# Nanobody substitutions against a bacterial integrase

The target was a bacterial integrase, possibly a single domain of it: MAHLTNIKAQGRRYFYVTKYVGKQDFTTKTCKHIYSLGNARIALERLTLWILDNNFIPKELIEIGISIDDIKNWKERVENIIKRYSL

The starting nanobody, numbered sequentially along its chain: EVQLVESGGGLVKPGGSLRLSCAASGFPFDDYTMAWFRQAPGKEREFVSAIFISGGTYYARSVKGRFTISRDNAKNSLYLQMNSLRAEDTAVYYCAAERLLGLTGTRGSFQYWGQGTLVTVSS

Every structure and binding outcome here came from prediction rather than measurement.

1. With p.Phe52Tyr and p.Ile53Arg included in CDR2, the binder was predicted to underperform the starting design. Its Phe52 had rested against the target's helical Glu45, Thr48 and Leu49, while its Ile53 only grazed Glu45. The mutant could not be placed reliably on the target, and the effects of the added hydroxyl and the added charge could not be separated. Neither was kept.

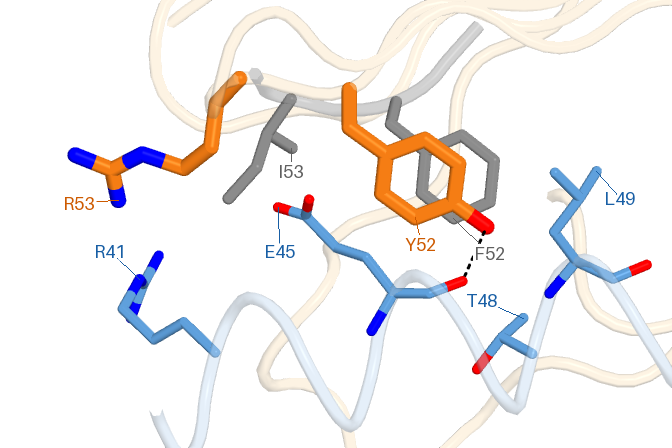
The binder's p.Phe52Tyr and p.Ile53Arg, with old side chains in gray, new ones in orange, and target Arg41, Glu45, Thr48 and Leu49 in blue. Dashes in these pictures mark polar contacts in a single prediction; the text goes by what most predictions agree on, which may be fewer bonds.

2. When the binder took on p.Gly56Ser and p.Tyr59Ala in CDR2, the result was an improvement in predicted binding. Gly56 had made no lasting contact, whereas serine came just within reach of target Glu45. Tyr59 had brushed the target's Asp53 and Phe56, and alanine brushed only the latter. A new hydroxyl near an acid or a trimmed peripheral ring could each have helped. Both substitutions were carried forward.

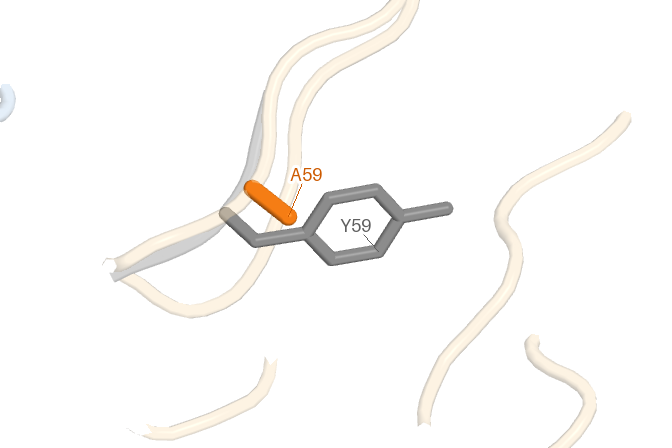
The binder's p.Tyr59Ala, with no target residue close enough to draw.

3. The binder was changed by p.Gly102Leu in CDR3, and what followed was impaired binding in the model. Neither residue made steady contact with the target, although a salt bridge from binder Arg107 to target Asp69 disappeared. Glycine allows backbone shapes that leucine resists, so an indirect effect on the loop was plausible. Gly102 stayed.

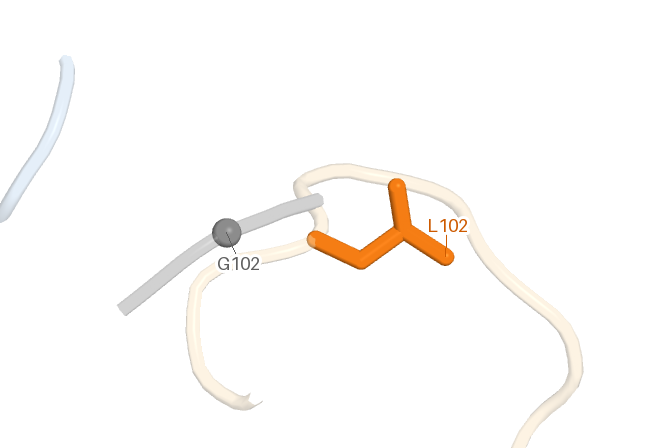
The binder's p.Gly102Leu, with no target residue in drawing range.

4. The outcome of p.Ile53Val was no real change in computed binding. Isoleucine had only skimmed target Glu45, so there was little to lose when the shorter valine fell out of contact. The bridge from binder Arg107 to target Asp69 vanished here too, suggesting that its loss alone did not explain the previous mutant. The best design so far kept Ile53.

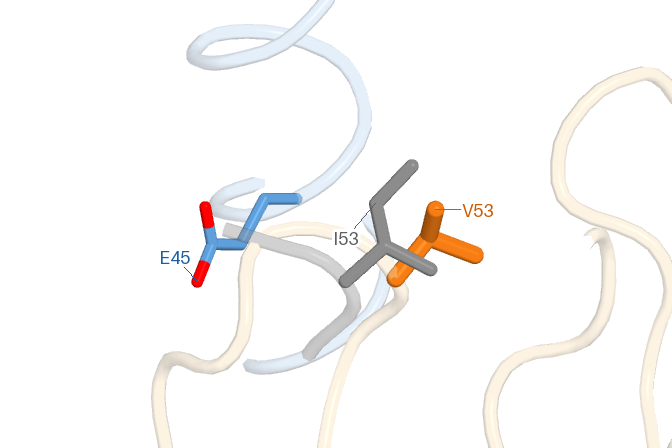
The binder's p.Ile53Val beside target Glu45.

5. The likely effect of p.Ile53His with p.Ser54Arg was weaker binding, according to the prediction. His53 found no steady partner. Ser54 had hydrogen-bonded to target Glu45, while Arg54 lay against target Arg41, bringing positive charges together. Binder Tyr58 also lost its packing with target Phe56, and binder Arg107 its bridge to target Asp69. Trading a hydrogen bond for repulsion may have hurt, though the arginine was not tested alone. Both substitutions were dropped.

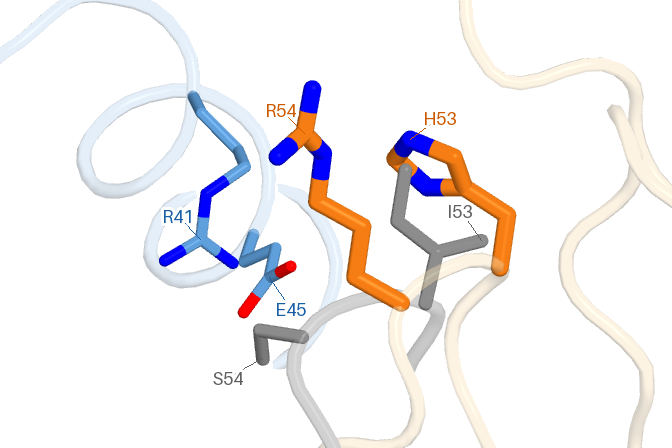
The binder's p.Ser54Arg and p.Ile53His with target Arg41 and Glu45.

6. For the p.Phe52Lys mutant, the predicted strength of binding shrank sharply. In the best design so far, the phenyl ring lay against target Glu45 and Thr48; with lysine, no dependable binding arrangement emerged. A positive charge might seem a natural partner for glutamate, but a flexible chain probably could not replace a flat, nonpolar face against this helix. Phe52 was retained.

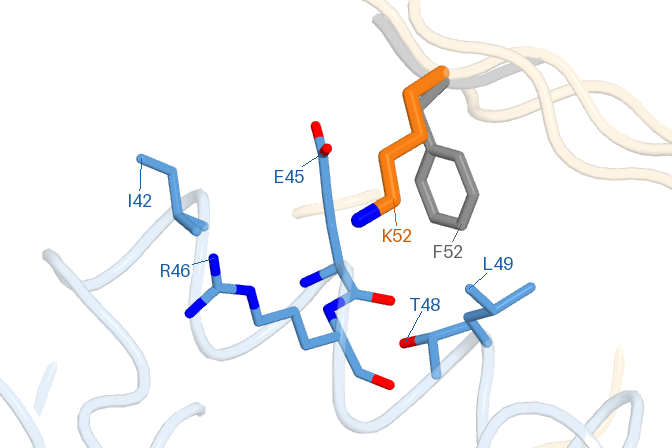
The binder's p.Phe52Lys, laid onto the earlier design's pose, with target Ile42, Glu45, Arg46, Thr48 and Leu49.

7. As long as it carried p.Phe52Val, the binder was expected to fall far short of the best design so far. Valine preserved the nonpolar character of the ring that had covered target Glu45 and Thr48, yet the model could not settle on a complex. Hydrophobicity alone appeared insufficient, perhaps because a short, branched side chain lacked the reach. The mutant was set aside.

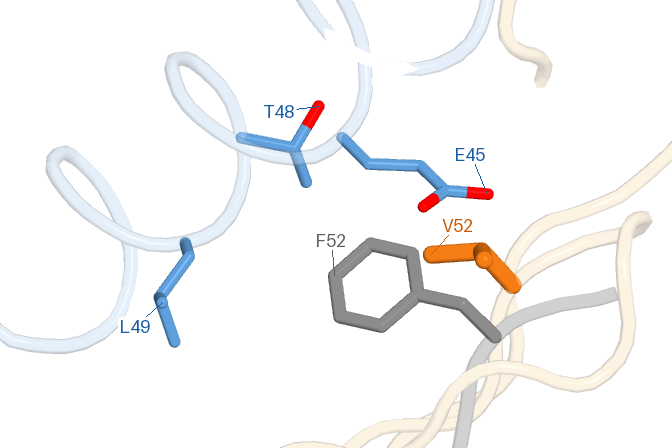
The binder's p.Phe52Val with target Glu45, Thr48 and Leu49.

8. Giving the binder p.Phe52Arg resulted in a large loss of predicted binding. Arginine offered length and a planar end group, but that group is charged and costly to strip of water. It may therefore have been a poor stand-in for the ring against target Glu45 and Thr48, although the mutant's placement was too uncertain to show this. It was discarded.

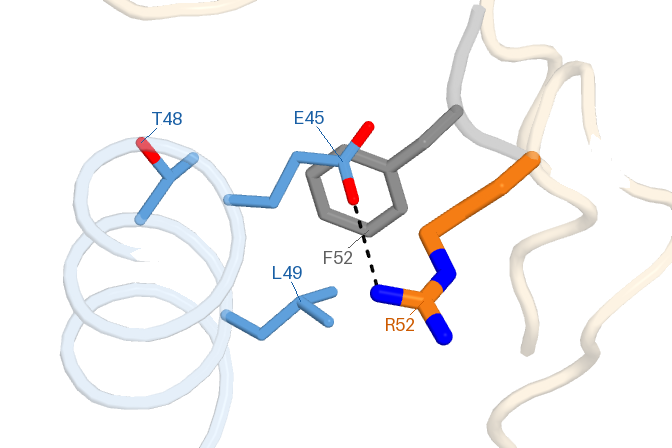
The binder's p.Phe52Arg with target Glu45, Thr48 and Leu49.

9. The binder was altered by p.Phe52Asp, and a severe impairment of modelled binding followed. No trustworthy complex was obtained. Aspartate removed the ring that met target Glu45 and Thr48 and would have placed one acid near another. Since positive and nonpolar replacements had also fared badly, losing phenylalanine's particular fit was a better shared explanation than charge. Phe52 again stayed.

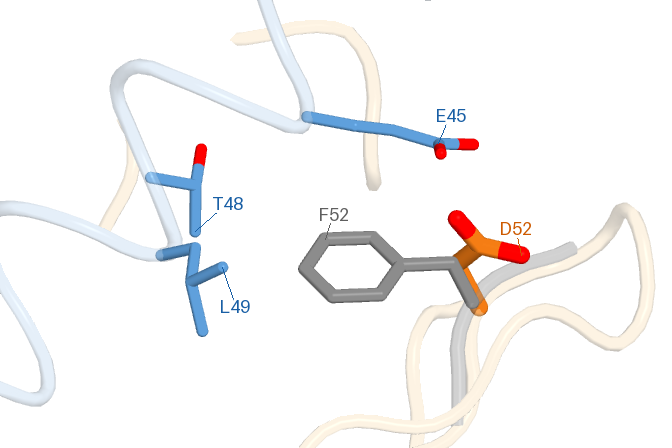
The binder's p.Phe52Asp, laid onto the earlier design's pose, with target Glu45, Thr48 and Leu49.

10. The outcome of p.Arg99Gly in CDR3 was a predicted gain in binding. Neither arginine nor glycine held a steady contact with the target, so local contacts did not explain it. Elsewhere, binder Arg61 began to pack against target Asn55. Removing a bulky, charged side chain may have let the loop or the whole binder settle differently. This mutant became the best design so far.

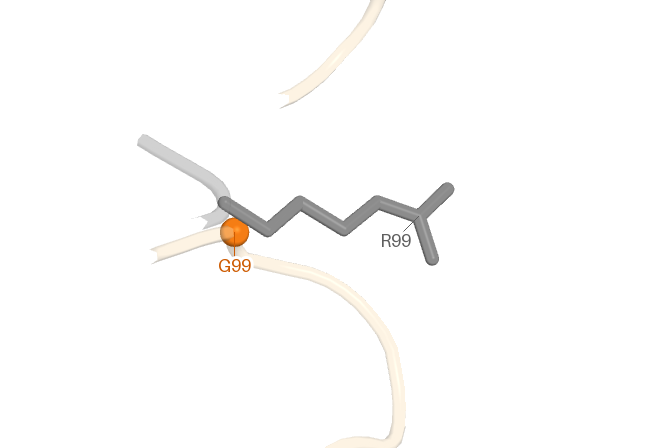
The binder's p.Arg99Gly, with no target residue near enough to show.

11. The expected effect of p.Leu100Glu with p.Leu101Glu was much weaker binding. In CDR3, Leu100 had nestled against target Leu44 and Ile82, and Leu101 against target Lys83. Glu100 instead packed and formed a salt bridge with target Arg41, while Glu101 scarcely reached target Glu79 and Ile82. The new bridge apparently could not compensate for abandoning a nonpolar patch, though the cost of each substitution was unresolved. Both leucines were kept.

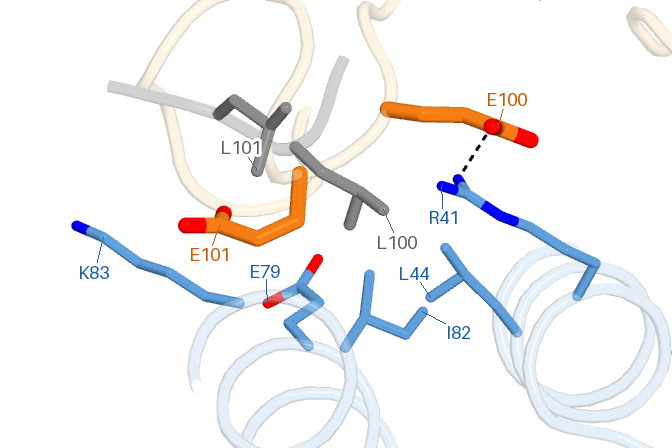
The binder's p.Leu100Glu and p.Leu101Glu with target Arg41, Leu44, Glu79, Ile82 and Lys83.

12. For the p.Glu98Gln mutant, the computed strength of binding held about steady. Glu98 in CDR3 had formed a salt bridge with target Lys75 while sitting near the like charge of target Glu79. Neutral glutamine hydrogen-bonded to that lysine instead, and binder Leu101 gained packing against target Ile82. Losing an attraction and a repulsion together may have roughly cancelled out. The substitution was not adopted.

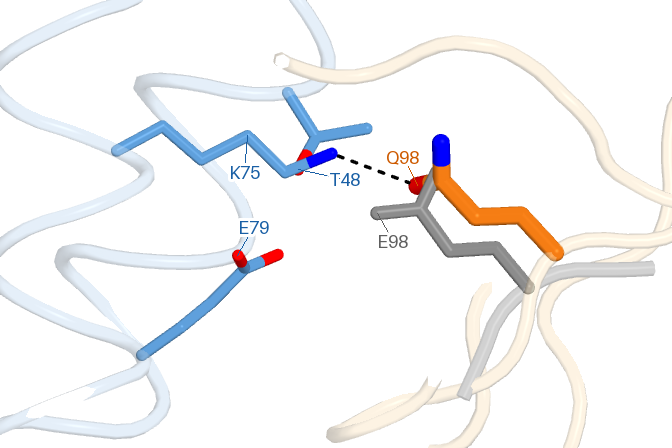
The binder's p.Glu98Gln with target Thr48, Lys75 and Glu79.

13. With p.Tyr58Phe and p.Glu98Tyr included, the binder was predicted to trail the best design so far. Phe58 still lay against target Leu49 and Phe56 but lacked the hydroxyl that had bonded to target Glu45. Tyr98 replaced the salt bridge to target Lys75 with packing and hydrogen-bonded to target Glu79. The binder also shifted, and its Gly108 backbone gained hydrogen bonds to both of those residues. The lost polar contacts may have outweighed these additions, but neither substitution was isolated, and neither was kept.

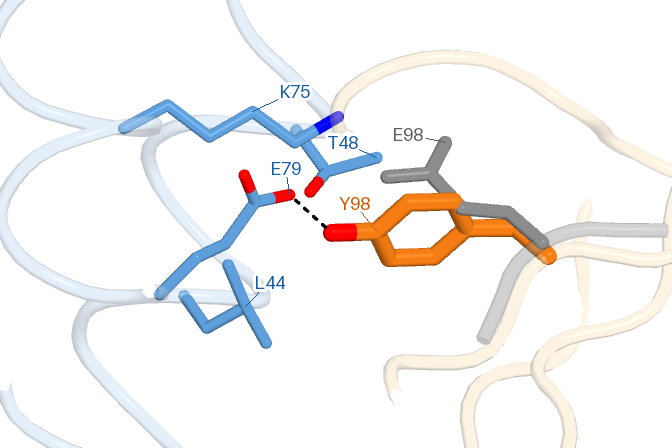
The binder's p.Glu98Tyr with target Leu44, Thr48, Lys75 and Glu79.

14. When the binder took on p.Leu100Trp, the result was essentially no change in predicted binding. Tryptophan preserved leucine's contacts with target Leu44 and Ile82 and extended to target Arg41. Binder Leu101 and Arg107 gained packing with target Ile82 and Lys72, respectively, while binder Arg61 lost it with target Asn55. The patch seemed to accept a larger hydrophobic group without rewarding it, and Leu100 remained.

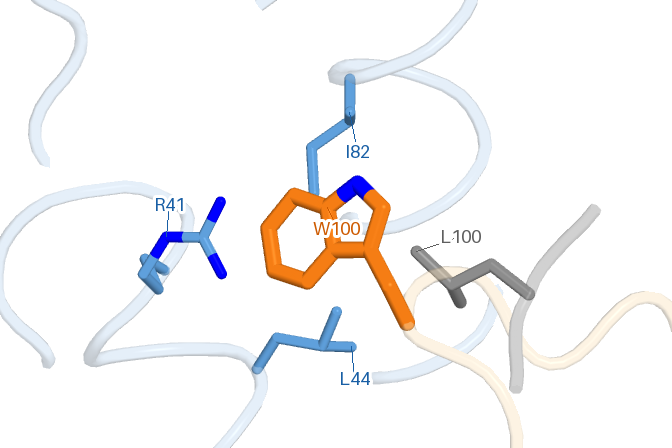
The binder's p.Leu100Trp, with the old binder laid onto the new pose, beside target Arg41, Leu44 and Ile82.

15. The binder was changed by p.Arg107Asn in CDR3, with no net effect on modelled binding. By this stage, Arg107 made a hydrogen bond to target Asn73 and a salt bridge with target Glu76, and the shorter asparagine maintained neither. These contacts may have been worth little, as often happens when water competes for polar groups. The best design so far kept its arginine.

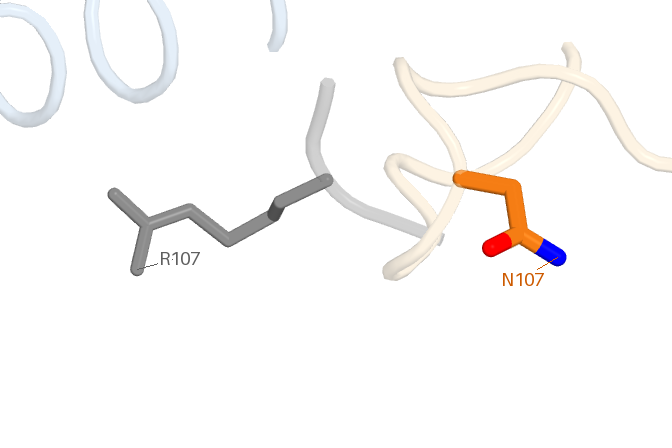
The binder's p.Arg107Asn, with the old binder laid onto the new pose and no target residue close enough to draw.

16. The outcome of p.Thr33Asn in CDR1 was a gain in computed binding. Neither side chain engaged the target steadily, but the backbone of binder Gly108 acquired a hydrogen bond to target Lys75. The benefit was presumably indirect, perhaps through the way CDR1 supported the neighboring CDR3. Asn33 was carried forward.

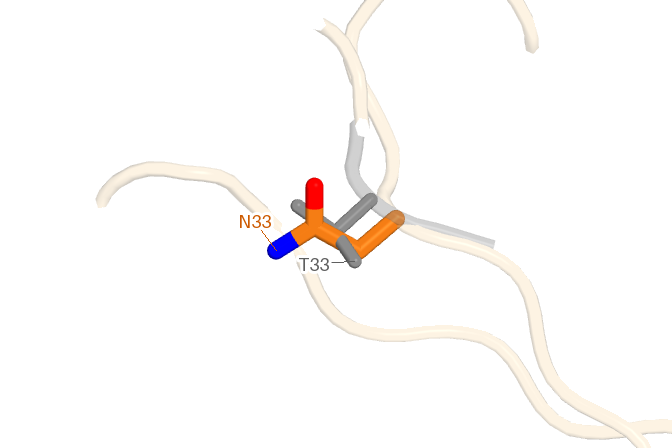
The binder's p.Thr33Asn, with no target residue in drawing range.

17. The predicted effect of p.Phe52Tyr, this time alone, was far weaker binding. Phenylalanine had sat against target Glu45, Thr48 and Leu49, whereas the tyrosine mutant had no convincing placement. The only chemical difference was a hydroxyl, suggesting that the site lacked either room or a suitable partner for a polar ring tip. The substitution was rejected.

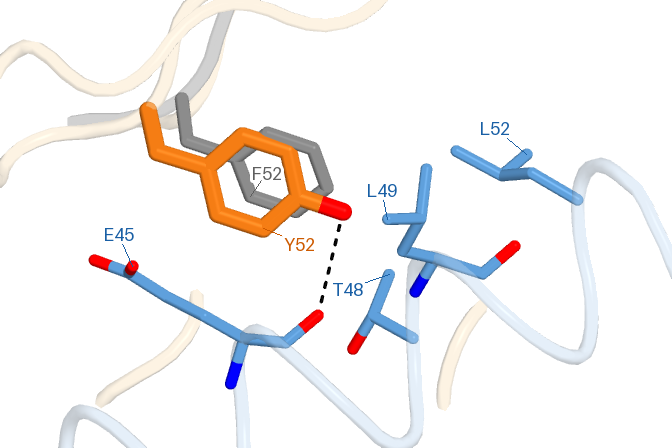
The binder's p.Phe52Tyr with target Glu45, Thr48, Leu49 and Leu52.

18. For the mutant combining p.Ser56Gly and p.Glu98Gln, the expected strength of binding shrank. Ser56 had by now formed a hydrogen bond to target Glu45, which glycine merely grazed. Gln98 gave up the salt bridge for glancing contact with target Thr48 and Lys75, and binder Gly108 lost its backbone bond to that lysine. Glutamine's earlier neutral result pointed toward the missing serine, but it made different contacts in this background and could have shared the blame. Neither substitution was kept.

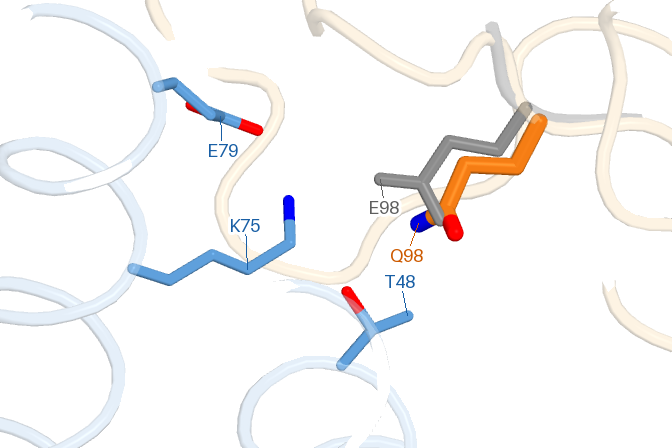
The binder's p.Glu98Gln beside target Thr48, Lys75 and Glu79.

The best design overall was mutant 16, carrying p.Thr33Asn, p.Gly56Ser, p.Tyr59Ala and p.Arg99Gly. It was predicted to bind far better than the starting design, with moderate confidence in the modelled interface.

Its sequence: EVQLVESGGGLVKPGGSLRLSCAASGFPFDDYNMAWFRQAPGKEREFVSAIFISGSTYAARSVKGRFTISRDNAKNSLYLQMNSLRAEDTAVYYCAAEGLLGLTGTRGSFQYWGQGTLVTVSS

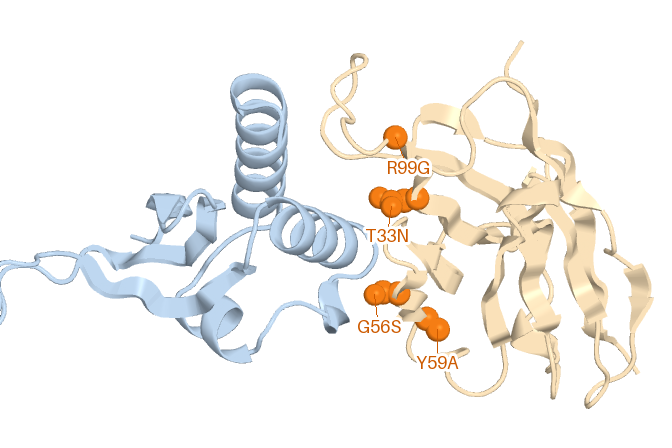
The whole final complex, with the target in pale blue, the binder in pale orange and side chains that differ from the start as orange spheres.

Against this largely helical site, the predictions favored a nonpolar core with well-placed polar groups around it. The clearest preference was for phenylalanine at binder position 52, against target Glu45, Thr48 and Leu49. Binder Tyr58 covered target Leu49 and Phe56 and joined Ser54 and Ser56 in hydrogen-bonding to target Glu45, which argued for hydroxyl-bearing side chains at those positions. Binder Phe37, Phe47 and Phe110 gathered around target Leu52, though they were never varied.

In CDR3, the predictions favored hydrophobic residues at 100 and 101 facing target Leu44 and Ile82, with leucine or tryptophan serving at 100. Target Lys75 was met by binder Glu98 and the Gly108 backbone; glutamine at 98 was tolerated when tried alone, as was asparagine at 107. Away from direct contact, the binder did better with Asn33, Gly99 and Gly102.

The predictions argued against replacing binder Phe52, even with tyrosine. Less directly, because the evidence came from paired substitutions, they also disfavored acids at binder positions 100 and 101, a positive charge beside target Arg41, and removal of the hydroxyls around target Glu45.